Scientist: The target is a bacterial site-specific recombinase: MENNGLFCTASTILEDTLKEKIVEAINVAVSGKNSFLAILKKNIETVLSEDLDESTAGIDKRLEELQTELIQKANLKEEYNNIVNEIYRLRDLRQETLSRNALRQDKRDRIAEMTDFLNTQTGDITEFDDKLVRKLIEKVIVYDDRLVVEFKSGLEIEVNL
The starting minibinder is: MPREFRLSDFEELARYARRHPNDATPARFGNTLIVITSEGVFVYEFESEEEARAYFRSFRKLR

A model of the two together, with the target as the first chain:
Amino acid sequence: MENNGLFCTASTILEDTLKEKIVEAINVAVSGKNSFLAILKKNIETVLSEDLDESTAGIDKRLEELQTELIQKANLKEEYNNIVNEIYRLRDLRQETLSRNALRQDKRDRIAEMTDFLNTQTGDITEFDDKLVRKLIEKVIVYDDRLVVEFKSGLEIEVNL
Amino acid sequence: MPREFRLSDFEELARYARRHPNDATPARFGNTLIVITSEGVFVYEFESEEEARAYFRSFRKLR
């Protein structure tokens, strides 16, 4: 069998076994929650204080100035291609800035959601819960002898098969 | 408070994992490797996420 299939062993694992191992990974997170909460809290506090959202105020101010200048050039029938090019560049930069801010906020939300789960969970979960798994888990990588469960928060846990 | 270990304890962790292959569960967040055992939680912070990921992926070979 060629190894160009992502999970060439995944087609031979029973769904019930996969579900049991995903539950096991969540329970590992619950059993070590004091350590995981400390790590998640440190990362949230660091991200919130050091990776603040980028402001677009400077871009917006410059765009207003360029739009005014464009109107003046157009009214005087002067060449304005450089102004138009700069406006497009700044609009692209503004969109990139907003996109980075959205990704940063999504990361903060994912960490907060894991934190909320760990803070409110008082014991092991006993059953596979589709809603919980979709809420917490990004993906599962299946190997011959183990699973690696990647949580949306960025936590990875390995469990034996 | 959970027991935490430093770099100098990594060889001790590896020895423990070899003696207790079903008791050491590895986890990773960023540049931090966390190993959960019945005797405690081992926390090791690497210089980079890539280094931590490499050790996480190879942890089974320590056992």

Colleague: Everything said here about structures and binding comes from computation, not measurement.

Scientist: Does the binder variant with P26->N, R28->S and V41->A enhance binding?

Colleague: No, predicted binding falls sharply. Originally, binder P26 and R28 make backbone hydrogen bonds to target E158 and E156, and R28 adds a salt bridge to E156. The variant has no reliable placement on the target. Serine cannot keep that bridge, but the cause is uncertain.

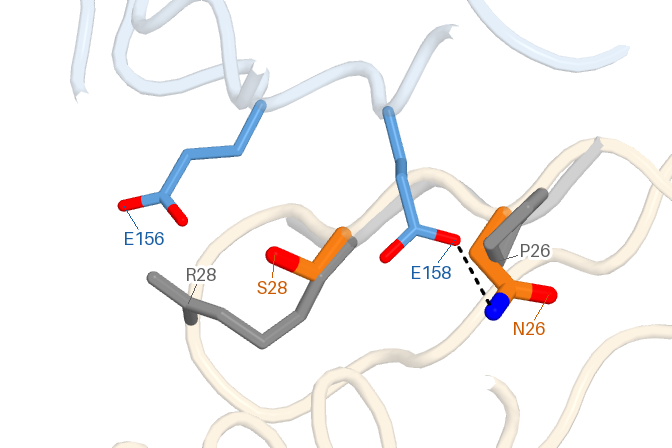
P26->N and R28->S near target E156 and E158, with old side chains gray, new ones orange and target residues blue. The close-ups each come from a single predicted structure, whose polar contacts are dashed; the discussion ignores those that don't recur across predictions.

Scientist: Would A27->K, F29->L and R63->L hurt the starting design's grip?

Colleague: Yes, the modelled grip weakens greatly, leaving no trustworthy arrangement. Binder A27 normally rests against hydrophobic target F36 and I157, where a long, charged lysine may fit poorly. However, F29's packing and R63's salt bridge to target E158 are also at stake.

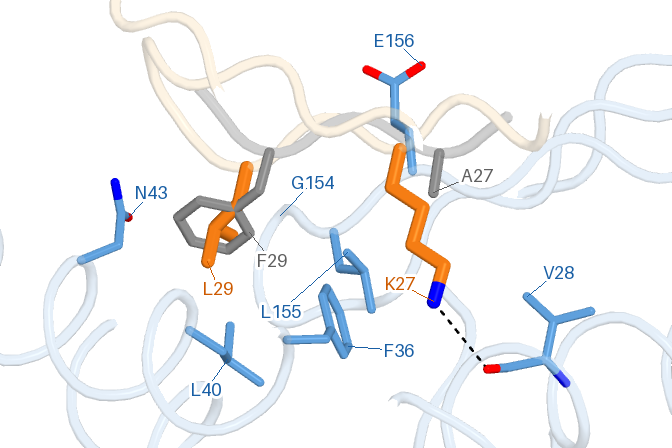
F29->L and A27->K near target F36, L40 and L155.

Scientist: Is binding better after R28->A, V41->L and R60->Q, or not?

Colleague: Not better; it is predicted to be worse. Binder A28 keeps the backbone bond to target E156 but loses the salt bridge, which binder R53 now supplies. Q60 hydrogen-bonds to target R146, giving up bridges to D145 and E158, while L41 only grazes the target. The lost charge pairs may matter.

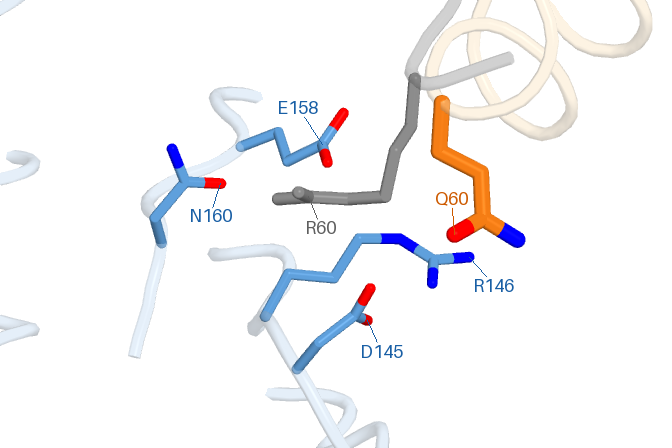
R60->Q near target D145, R146, E158 and N160.

Scientist: Could you say whether F29->L with V41->N is a favourable change?

Colleague: Yes, the prediction is favourable, and this becomes the incumbent. Binder L29 retains phenylalanine's packing on target I39, L40, G154 and L155, trading N43 for F36. N41 hydrogen-bonds to target S35, which valine hardly reached. Leucine suits the greasy patch and an amide suits serine's hydroxyl, so either could contribute.

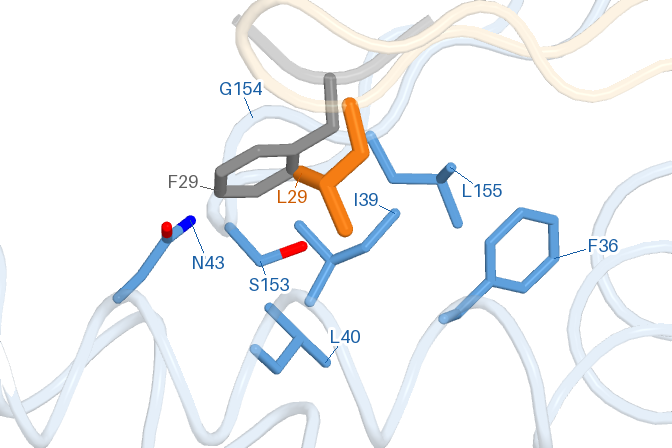
F29->L near target F36, I39, L40 and L155.

Scientist: How would binding shift if the incumbent took on P2->L and N41->I?

Colleague: It would probably not shift in the model, so the incumbent stays. Binder I41 cannot hydrogen-bond to target S35, and L2, like proline, merely brushes target S31. Either that bond is dispensable or the replacements offset each other.

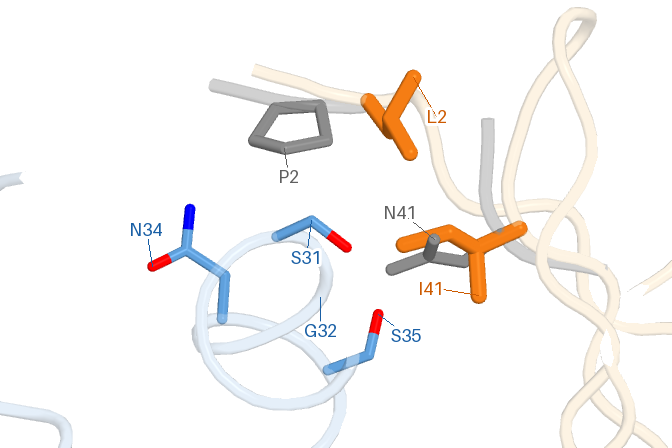
N41->I and P2->L near target S31, N34 and S35.

Scientist: Do P2->L, I36->Q and R60->Y compromise binding relative to the incumbent?

Colleague: No, they bring a predicted improvement and give the new incumbent. Binder L2 now packs on target S31 and hydrogen-bonds through its backbone to S31 and N34, while binder M1 settles against target K33 and N34. Q36 gives up packing on target F36 but bonds to V28's backbone. Y60 lies against target R146, sacrificing arginine's salt bridge to E158 but removing a pairing of like charges. The credit cannot be divided.

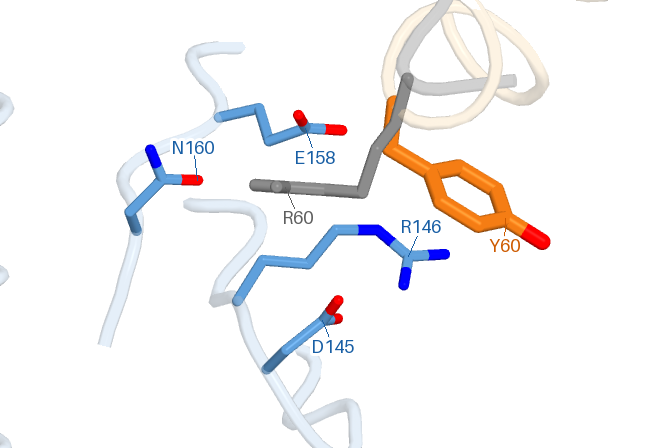
R60->Y near target D145, R146, E158 and N160.

Scientist: Does the variant with T25->I and N41->I enhance binding?

Colleague: No, it reduces predicted binding. Binder I25 packs on target V28 just as threonine does. I41 rests on target G32 and S35 without asparagine's hydrogen bond, and binder E4 also loses its bond to S35. That serine may prefer polar partners, though the earlier tie with I41 leaves doubt.

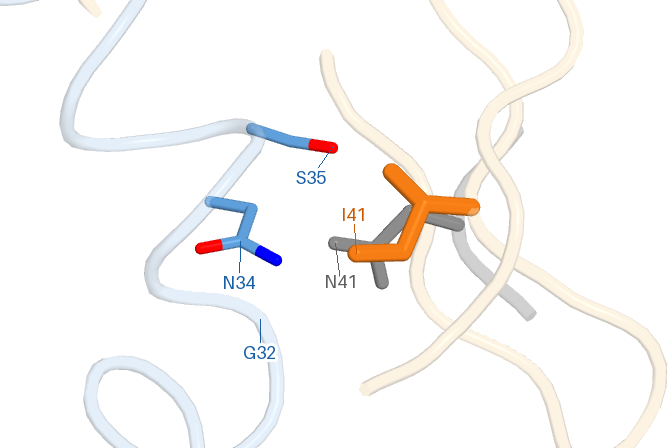
N41->I near target G32, N34 and S35.

Scientist: Would N22->P, I34->M and Y60->R hurt the grip?

Colleague: Yes, it is expected to weaken considerably. Binder R60 regains the salt bridge to target E158 but puts positive charge back beside R146. M34 keeps target F36 while trading I39 for G32. Binder position 22 has no stable contact either way, and packing by binder M1 and L2 thins out. Several causes are plausible.

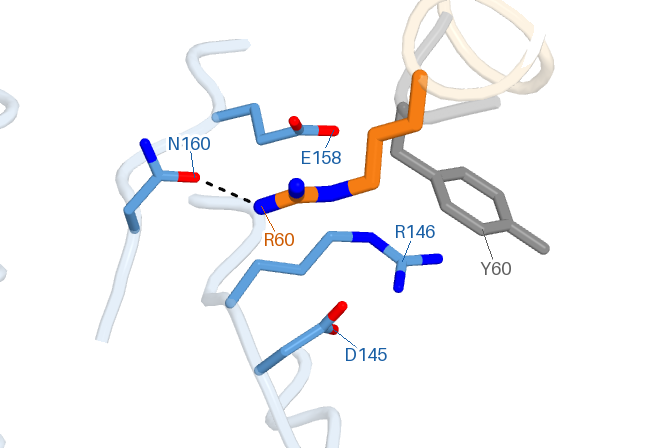
Y60->R near target R146, E158 and N160.

Scientist: Is binding better after N22->P and A27->I, or not?

Colleague: It is much worse in the prediction. Binder I27 adds target V28 and L155 to alanine's partners, F36 and I157, yet M1 and L2 lose their packing. The extra bulk may shift the binder, or proline, still away from the target, may strain its loop.

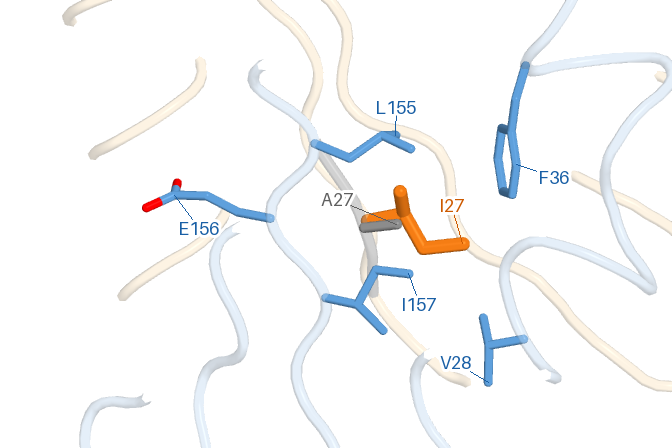
A27->I near target V28, F36, L155 and I157.

Scientist: Are L29->W, I34->E and E45->Q favourable for binding?

Colleague: No, they are computed to be strongly unfavourable. Binder W29 reaches target M114 and L118 but leaves I39. E34 also leaves I39, bonding to target S35 and putting a charge against hydrophobic F36. Q45 exchanges a salt bridge with target K42 for a hydrogen bond to N43. The new contacts apparently cannot make up for these losses.

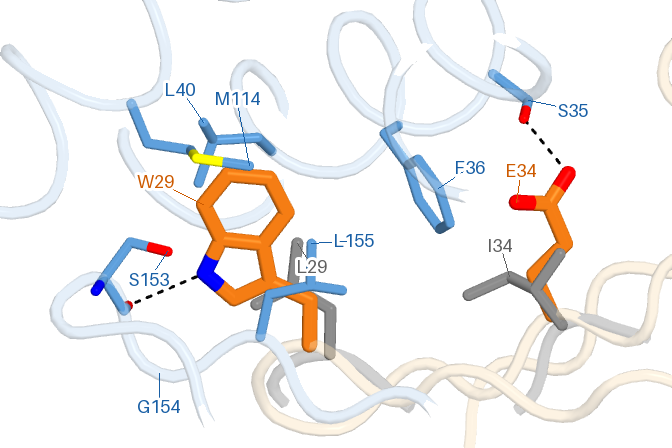
L29->W and I34->E near target S35, F36, L40 and M114.

Scientist: How would binding shift with T32->V and Y60->R?

Colleague: It would likely weaken a great deal, by the prediction. Binder V32 keeps threonine's packing on target I39. R60 bridges to target D145 and E158 but again sits beside positive R146, and binder R63 loses its bond to target N160. Both returns to arginine fare badly, suggesting tyrosine suits this spot, although neither return comes alone.

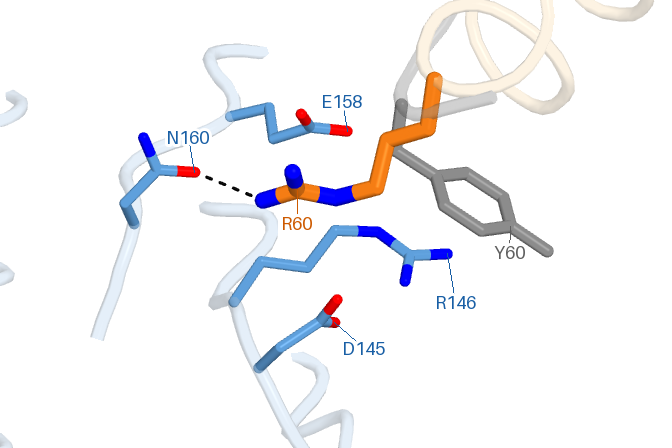
Y60->R near target D145, R146 and E158.

Scientist: Do T25->R and L29->H compromise binding against the incumbent?

Colleague: Yes, the predicted loss is large. Binder R25 still lies on target V28. H29 keeps leucine's partners and adds hydrogen bonds to target N43 and the S153 backbone, while M1 and L2 lose some packing. Placing a polar ring and a charge against hydrophobic surfaces may cost more than those bonds return.

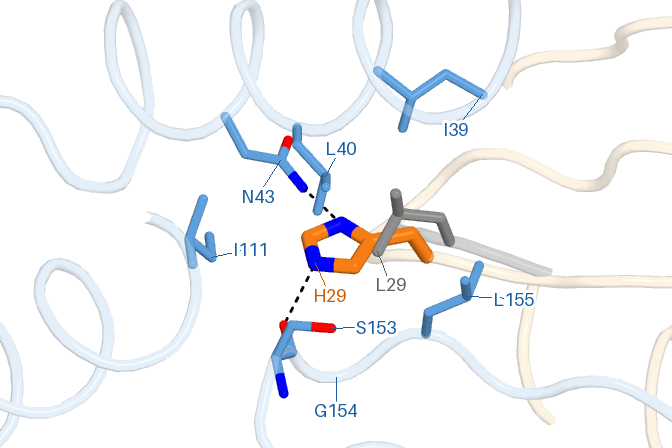
L29->H near target I39, L40, N43 and S153.

Scientist: Does combining N22->P and T25->I enhance binding?

Colleague: No, modelled binding declines. Binder P22 again has no lasting contact, and I25 retains target V28, so their own contacts don't explain it. Further away, binder M1 slips off target K33 and N34.

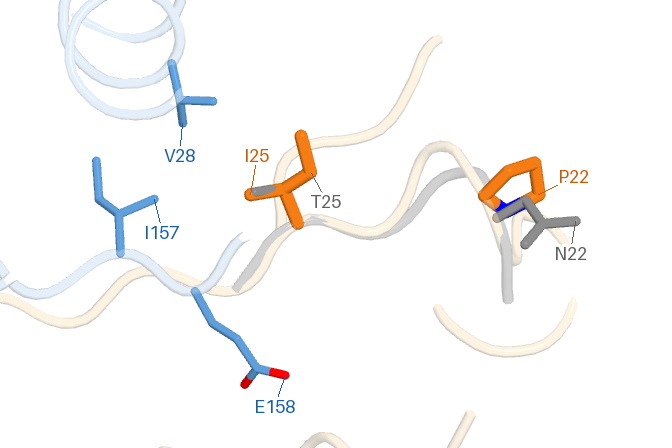
T25->I and N22->P, with target V28, I157 and E158.

Scientist: Would L2->F, R53->K and R63->H hurt the grip?

Colleague: Yes, the computed grip is far weaker. Binder F2 loses leucine's bonds to target S31 and N34, and only skims S35. H63 gives up arginine's salt bridge to target E158 and bond to N160, while K53 loses a marginal contact with target E156. Both ends of the binder loosen, which probably contributes.

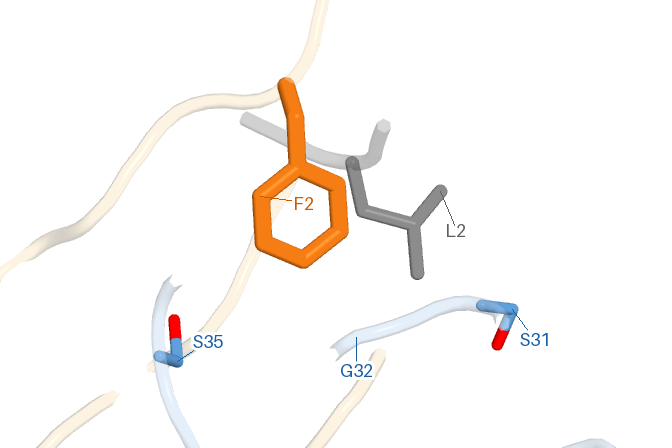
L2->F near target S31, G32 and S35.

Scientist: Is binding better after L2->Q and A27->K, or not?

Colleague: No, it is predicted to be far worse, with no dependable bound position. Binder L2's hold on target S31 could be disturbed. But both variants carrying K27 lack a clear placement, hinting that target F36 and I157 tolerate lysine poorly.

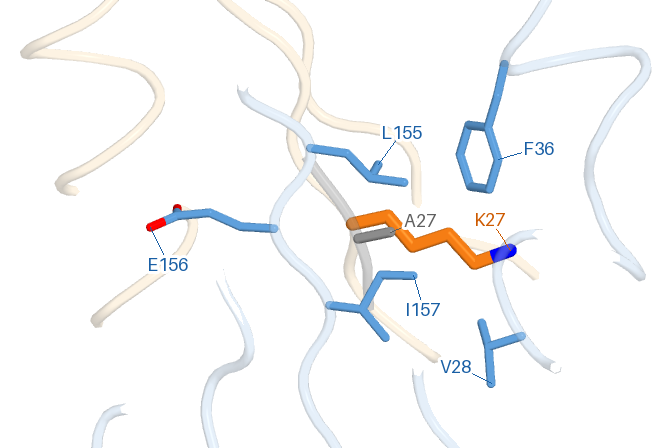
A27->K near target V28, F36 and I157.

Scientist: Is P26->K with R63->Y a favourable change?

Colleague: No, the prediction is very unfavourable. Binder K26 keeps the backbone bond to target E158 and adds a salt bridge, but approaches positive R146. Y63 loses arginine's links to target E158 and N160, and binder F56 comes away from target I157 and E158. Moving the positive charge seems a poor trade.

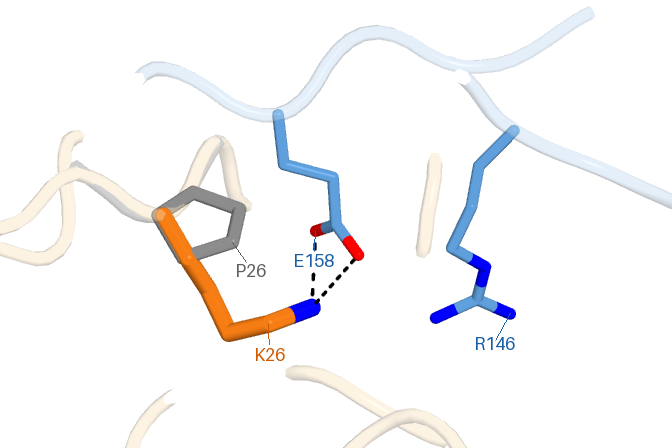
P26->K near target R146 and E158.

Scientist: Which design comes out best overall?

Colleague: The incumbent carrying P2->L, F29->L, I36->Q, V41->N and R60->Y. It is predicted to bind far better than the start, with a confidently modelled interface: MLREFRLSDFEELARYARRHPNDATPARLGNTLIVQTSEGNFVYEFESEEEARAYFRSFYKLR

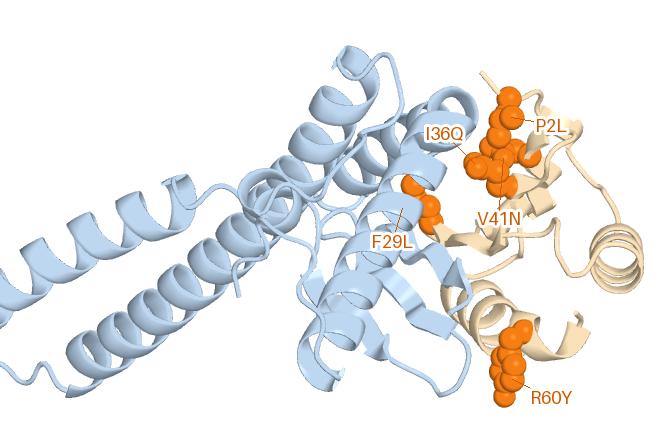
The final complex, with the target pale blue, the binder pale orange and side chains differing from the start as orange spheres.

Scientist: What does this target want from a binder?

Colleague: The predictions favour a binder strand whose P26 and R28 pair through the backbone with target E158 and E156, with F56 packed alongside. Against the hydrophobic patch of target F36, I39, L40, L155 and I157, they favour small A27 and medium, nonpolar L29 and I34.

Around that core, they favour binder R28 and R63 opposite target E156 and E158, binder E45 opposite target K42, and neutral, aromatic Y60 against target R146. Along the target helix, binder L2 holds S31 and N34, while the amides of binder Q36 and N41 bond to target V28 and S35.

They disfavour charge or extra bulk in the hydrophobic patch, positive side chains beside target R146, proline at binder position 22, and loosening either end of the binder. Since replacements always come in groups, each preference remains an inference.